Side-chain edits in a minibinder against Streptomyces gluconokinase

The target was gluconokinase from Streptomyces: MSTPPVVVVMGVAGTGKTTIGPLVAAQLGVTYAEGDDFHPPANIAKMSAGTPLDDADRAPWLDAIGRWAHGRADRGGVVSCSALKRSYRDRLRAEAPGLVFLHLTGDRALIEDRMGHRQGHFMPAKLLDSQFATLQPLGADESGVEVDVRGTPEEIAARAVAAPSALGLRARPRTRALTERTVPRDDFPPPVDPPLPHTSPSPLPPRK

The starting binder was a minibinder of 70 residues: MSKEKRKRIFKILLGFAKNRAKEEGVDPKLAEEFLRKNFDEILSVYEFEIDEDYAEAAEEIVEKVKEEAQ

The predicted pose of the binder on its target:
């Protein structure tokens, strides 16, 4: 039996990252971590004052997630992170070259319709437009798999675990040459905080 | 969700909502009241993994407050 990979569950809002992530982790028999729990205290303070983060602020956050993933390389793990931009995924991979991305995908209309079964006054149309505009899908050179969000959370998690690239045997090797490079030449600072993973509550199941 | 994470999300979202309210000429106290009343619904929609989620939720909060004020 191969060692489970470290899996980053990514995707736009409403795809169920924080529901699917723990279910995937349970099926793989590995720990689950919430990506937003890795923010350094300075980021929490800045956001608590109502100020958005910039990429310099995100760098130590992404590095902390990547270091957690690196520390799990011999036993696997699952972490949620929207990871919408290729540059964010590249930074995670620089710390943890063996990680794979699980991209929870769905048409905007499908995701919006599923979210419309939640009671309430919040219809996230603007959020979905912004996130789909930001999303840079997995490139052919990136290790990962796309999984459609149709079905129950349990069905989605089962498809994710069954997908060829989710179990290490199915993930393409890191074929970008010289994956032994440690840190990209961007100006992201080194990580400053140890990771403290937490579990997340489940979102509602989708409608058929 | 742990109580600690819930409190962290609330505090961050409150900061974004008050700032957005000020930017749009809305009483920040009304944004806070709306947030407190609707926090569980907001949590069911947003994952709050990244700061963009907070900014977008705050924009929606202030938009709803404006709609209620007319």
């Amino acid at each position: 039996m191969s060692t489970p990979p470290v899996v980053v569950v990514m995707g736009v809002a409403g795809t169920g990252k924080t529901t699917i992530g723990p279910l995937v982790a349970a099926q793989l028999g590995v720990t689950y971590a919430e990506g937003d729990d890795f923010h350094p205290p300075a980021n929490i303070a800045k956001m608590s004052a109502g100020t958005p983060l910039d990429d310099a602020d995100r760098a130590p956050w992404l590095d902390a997630i990547g270091r957690w993933a690196h520390g799990r390389a011999d036993r696997g793990g699952v972490v949620s992170c929207s990871a919408l931009k290729r540059s964010y995924r590249d930074r995670l991979r620089a710390e943890a070259p063996g990680l794979v991305f699980l991209h929870l995908t769905g048409d905007r209309a499908l995701i919006e319709d599923r979210m419309g079964h939640r009671q309430g006054h919040f219809m996230p149309a603007k959020l979905l437009d912004s996130q789909f505009a930001t999303l840079q899908p997995l490139g052919a050179d990136e290790s990962g798999v796309e999984v459609d969000v149709r079905g129950t959370p349990e069905e989605i998690a089962a498809r994710a675990v069954a997908a060829p690239s989710a179990l290490g045997l199915r993930a393409r090797p890191r074929t970008r040459a010289l994956t032994e490079r440690t840190v990209p030449r961007d100006d992201f600072p080194p990580p400053v905080d140890p990771p403290l993973p937490h579990t997340s509550p489940s979102p509602l199941p989708p409608r058929k | 969700m742990s109580k600690e994470k819930r409190k962290r999300i609330f505090k961050i979202l409150l900061g974004f909502a008050k700032n957005r309210a000020k930017e749009e000429g809305v009483d920040p106290k009304l944004a806070e009241e709306f947030l407190r009343k609707n926090f569980d619904e907001i949590l069911s929609v947003y994952e709050f993994e990244i700061d963009e989620d907070y900014a977008e939720a705050a924009e929606e909060i202030v938009e709803k407050v404006k709609e209620e004020a007319q």

The site combined nonpolar and charged patches. Binder helix 1 lay against target M47 through P52 and offered basic side chains to target E34, D36 and D37. Binder helices 2 and 3 gathered around target F122, with helix 3 also meeting target K126, L127, S130 and Q131. The loop between those helices reached target K17, L53 and R58.

All structures and outcomes here came from computational prediction and assessment of the interface, not from measurement. Each step edited the parent, meaning the best design up to that point.

The first step, E56→H in binder helix 3, was predicted to boost binding. The glutamate had rested against target L127 and hydrogen-bonded to target S130. Histidine gave up that bond but lay against both K126 and L127, suggesting that its ring covered this stretch of target helix better. Binder E52 took over the bond to target S130 and left target R58, while binder E60 gained a hydrogen bond to the backbone of target M123. This design became the parent.

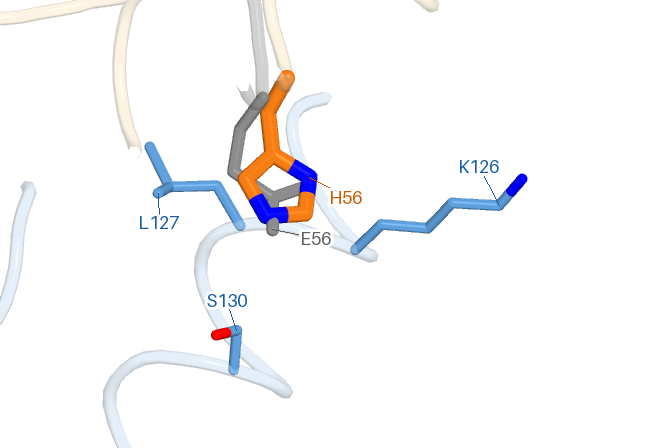
Binder E56→H beside target K126, L127 and S130, with the old side chain in gray, the new one in orange and target residues in blue. Dashes in these pictures mark polar contacts in a single prediction; some don't hold up in repeat predictions, and the text doesn't count them.

With K7→E/H56→E, predicted affinity decreased. Binder position 7 made no lasting contact in either form. Restoring E56 recovered the bond to target S130 but gave up the packing against target K126, and binder E60 lost its backbone bond. This agreed with a preference for histidine at 56, although the charge reversal at 7 may also have mattered.

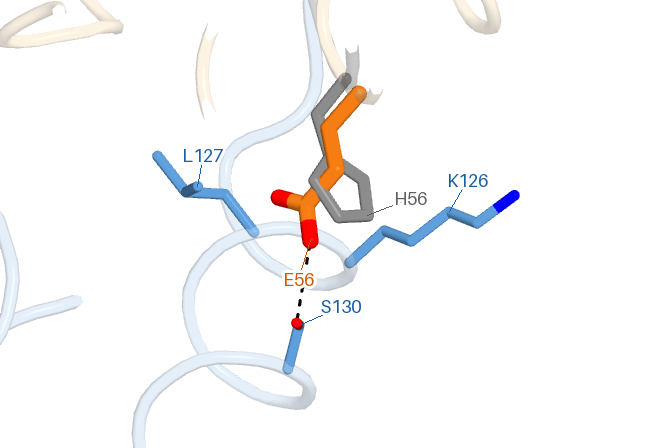
Binder H56→E beside target K126, L127 and S130.

The step M1→Q/E41→I/Y46→R/E59→D was computed to be unfavorable. Isoleucine could not reproduce the hydrogen bond from binder E41 to the backbone of target H121. Binder Y46 had leaned on target P124 and L127, nonpolar residues that arginine only grazed. The shorter D59 lost the salt bridge to target K126, and the binder's first residue lost a backbone bond to target D193. Any of these losses could have contributed, and the parent was kept.

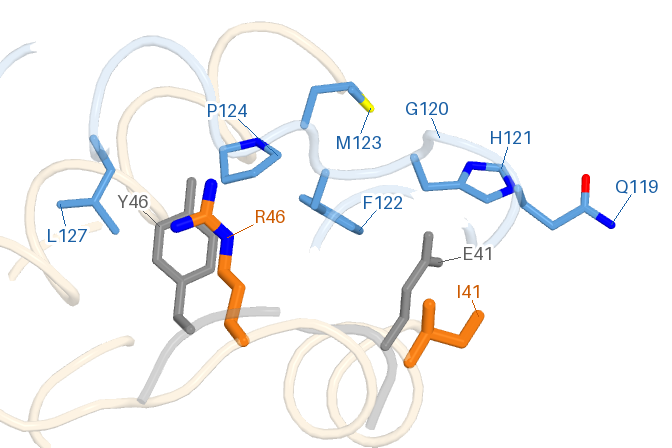
Binder E41→I/Y46→R near target H121, F122, P124 and L127.

Predicted affinity also decreased with V45→M/K64→T. Binder V45 had sat against target F122 and P124, whereas methionine kept F122 but traded P124 for R118. Binder T64 still touched target H121 but lacked lysine's hydrogen bond to its backbone, probably for want of reach. The effects of the two edits could not be separated.

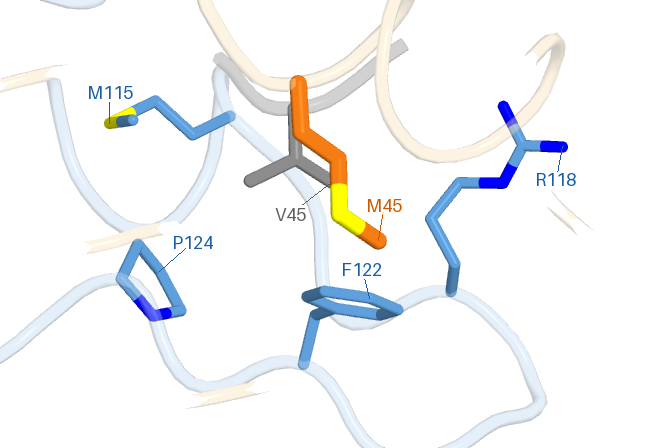
Binder V45→M among target M115, R118, F122 and P124.

The single edit D51→Y, in the binder loop, was predicted to diminish binding sharply. Aspartate had formed a salt bridge with target R58. Tyrosine preserved the contacts with target M47, P52 and L53 and even hydrogen-bonded to R58, but it carried no charge. The likely lesson was that a neutral, bulky ring made a poor substitute for a compact acid beside this arginine.

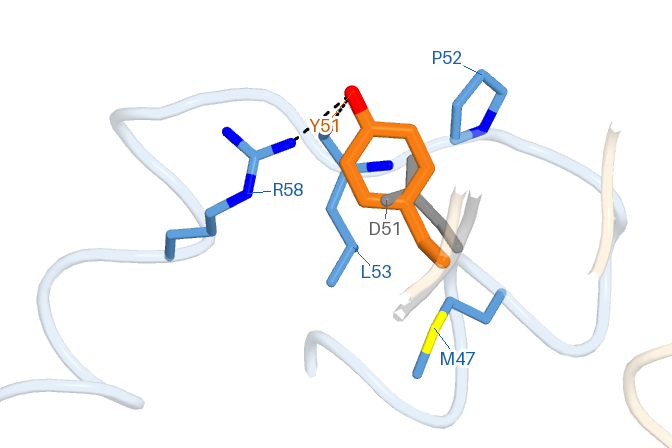
Binder D51→Y with target M47, P52, L53 and R58.

K11→I, in binder helix 1, left predicted affinity essentially unchanged. Lysine had lain against target S48, which isoleucine merely brushed, so that contact seemed to contribute little. The parent stayed as it was.

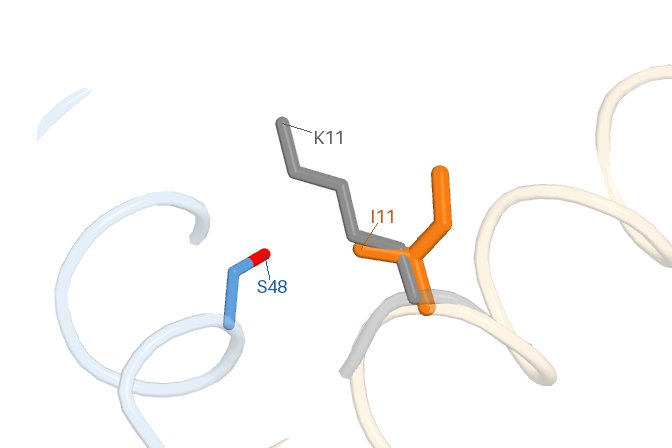
Binder K11→I next to target S48.

E4→A/D53→T was computed to be strongly favorable. Binder position 4 had no stable contact before or after. In helix 3, binder D53 had only skimmed target L127 and Q131, while threonine settled against L127, where its methyl group plausibly suited the leucine better than a carboxylate did. Binder R8 also gained a salt bridge to target D36, and binder E49 and I50 met target D36 and A13, respectively. Alanine may have helped by favoring helix formation, so neither edit could take sole credit. Both passed into the new parent.

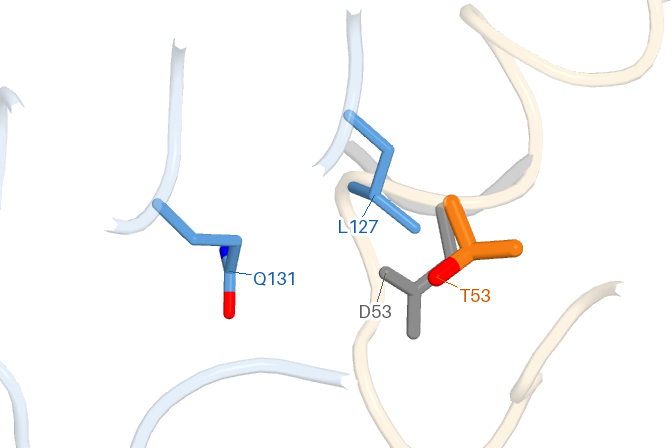
Binder D53→T beside target L127 and Q131.

The pair N19→R/E60→N was predicted to diminish binding. Binder N19 had hydrogen-bonded to the backbone of target A49 and G50, and arginine instead lay on G50 and bonded to T51. Binder N60 stayed against target F122 but lost glutamate's bond to the backbone of target M123. Binder K5 also lost its salt bridges to target D36 and D37. The cost could not be assigned to either edit, and the pair was dropped.

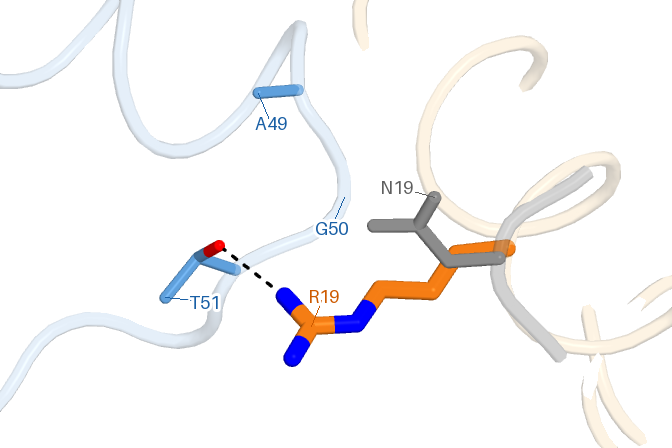
Binder N19→R at target A49, G50 and T51.

After F16→K/E41→Q/V45→M/D51→S, predicted affinity decreased greatly. The binder could not be placed reliably on the target, so its new contacts were unknown. In the parent, binder F16 had covered target M47 and G50 through P52, binder E41 and V45 had held the target's F122 loop, and binder D51 had paired with target R58. Disturbing these separate patches together may have left too little to anchor the complex.

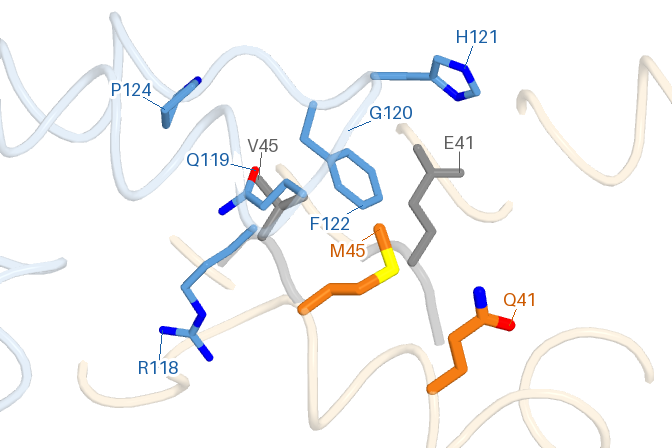
Binder V45→M/E41→Q with target R118, H121, F122 and P124.

R8→D/I42→T/F48→V/K64→Q was computed to be highly unfavorable. Binder R8 had formed salt bridges with target D36 and D37, whereas aspartate made no lasting contact and presumably was repelled by them. The other edits looked milder: binder T42 still met target F122, V48 found target T18, and Q64 retained the bond to the backbone of target H121. Charge reversal was the most plausible cause, though it was not isolated, and binder F34 and N38 also came away from target F122.

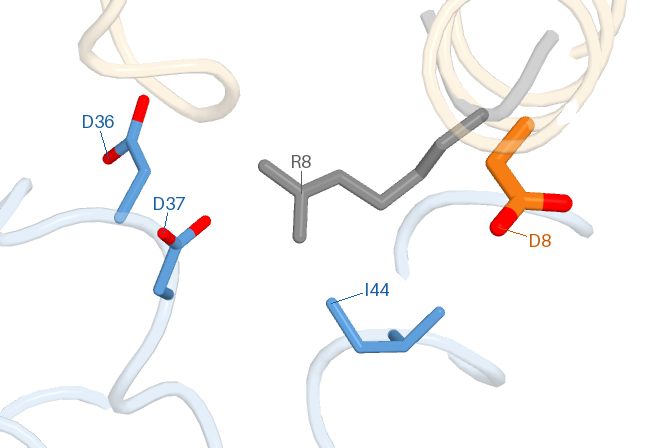
Binder R8→D near target D36, D37 and I44.

V45→L/I50→V made little difference to predicted binding. Binder L45 kept target F122 but not P124, and binder V50 kept target A13 but not Q131. These swaps among aliphatic side chains appeared to be tolerated together, but they were not adopted.

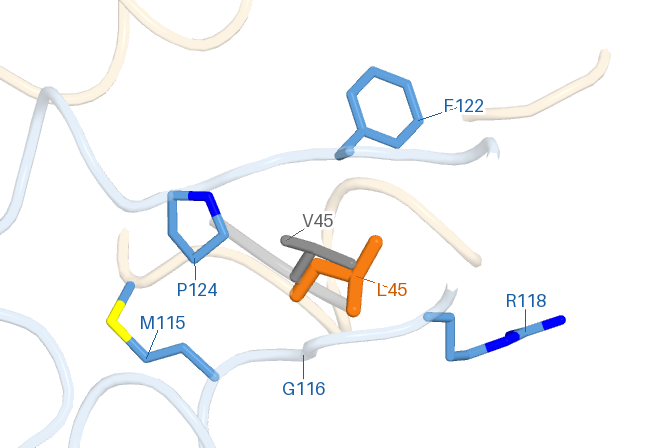
Binder V45→L among target M115, R118, F122 and P124.

Predicted affinity decreased with R8→K/N38→L/F48→L/E59→R. Binder K8 held the salt bridge to target D37 and touched target I44, but no longer paired with target D36. Binder R59 lost glutamate's salt bridge to target K126 and put a positive charge near that lysine. The new leucines made much the same contacts as the residues they replaced, which pointed tentatively to the edits at 8 and 59.

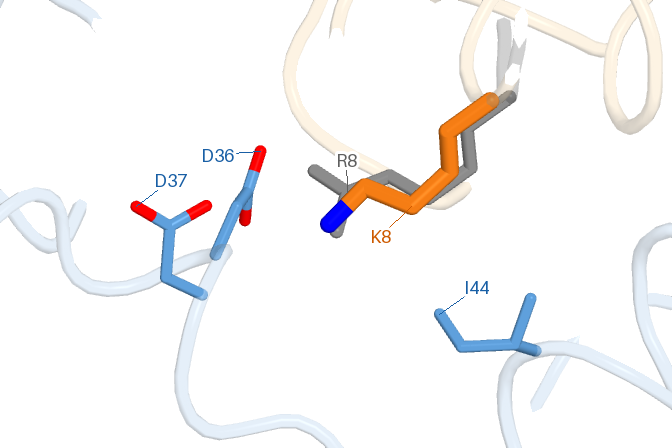
Binder R8→K near target D36, D37 and I44.

N38→H/D51→F was predicted to diminish binding greatly. Binder position 38 touched target F122 in both forms. Binder F51 spread over target H39, M47 and L53 but gave up the salt bridge to target R58. Although H38 could have contributed, the result echoed the tyrosine step, suggesting again that aromatic packing did not make up for the lost aspartate.

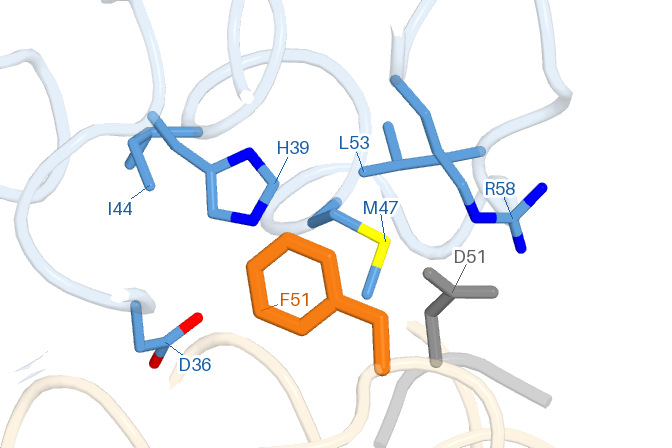
Binder D51→F with target H39, M47, L53 and R58.

With K3→P/K11→I/N19→R/A69→L, predicted affinity increased. Binder positions 3 and 69 had no lasting target contact, and position 11 still only brushed target S48. Binder R19 lost asparagine's bond to target A49 but lay on G50 and bonded to T51, this time also keeping the bond to the G50 backbone. Binder E47 gained contacts with target G14 and G16, while some salt bridges from binder K5 and R8 were lost. R19 was the clearest direct change, yet it had earlier belonged to an unfavorable pair, so its own contribution remained uncertain. All four edits were carried forward.

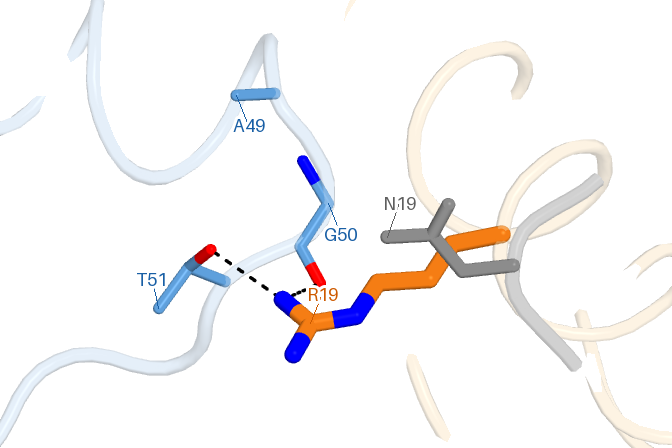
Binder N19→R alongside target A49, G50 and T51.

R19→K was computed to be about neutral. Lysine kept arginine's packing against target G50 and its hydrogen bond to target T51, losing only the bond to the G50 backbone. Either long, basic side chain seemed to serve, and the parent retained arginine.

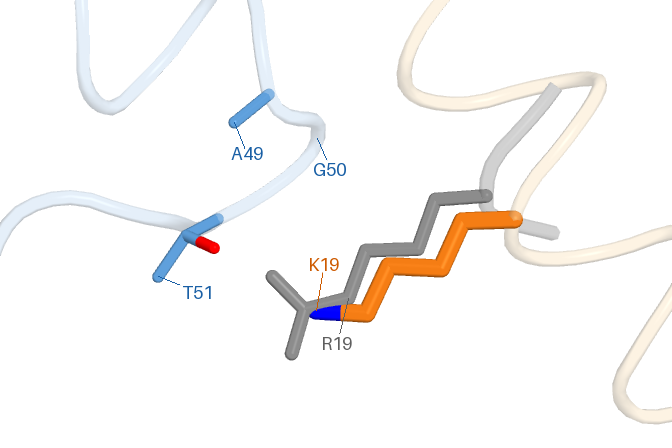
Binder R19→K alongside target A49, G50 and T51.

The best design overall carried K3→P/E4→A/K11→I/N19→R/D53→T/E56→H/A69→L. Its interface was modelled with confidence, and its predicted binding was far better than that of the start.

Its sequence was: MSPAKRKRIFIILLGFAKRRAKEEGVDPKLAEEFLRKNFDEILSVYEFEIDETYAHAAEEIVEKVKEELQ

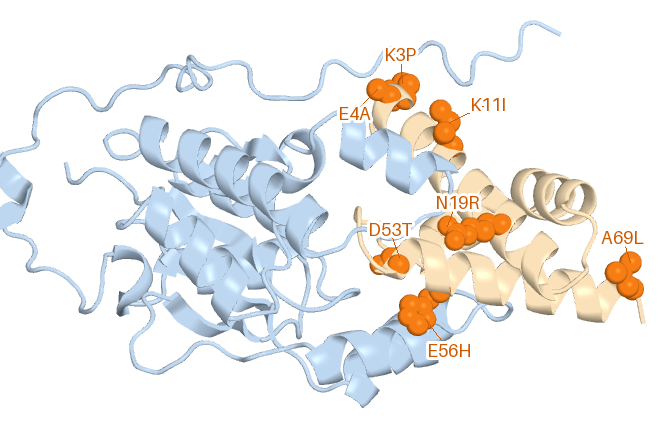
The whole final complex, with the target in pale blue, the binder in pale orange and side chains that differ from the start as orange spheres.

Taken together, the predictions favored nonpolar cover for target M47, F122 and L127, bordered by matching charges. Binder I12 and F16 covered target M47, binder F34, I42 and V45 surrounded target F122, and binder Y46, T53 and H56 lay against target L127. Histidine was preferred to glutamate at binder position 56 and, less certainly, threonine to aspartate at 53. The favored designs kept binder R8 facing target D37, an acid at 59 facing target K126, and hydrogen-bonding side chains at 41, 60 and 64 along the target's F122 loop, while position 19 accepted arginine or lysine. They also kept the small, acidic binder D51, although its salt bridge to target R58 was not evident in the final model. The predictions argued against an aromatic ring at 51 and, on the weaker evidence of combined edits, against an acid at 8, a base at 59, or side chains that gave up hydrogen bonds to the backbone of target H121 and M123.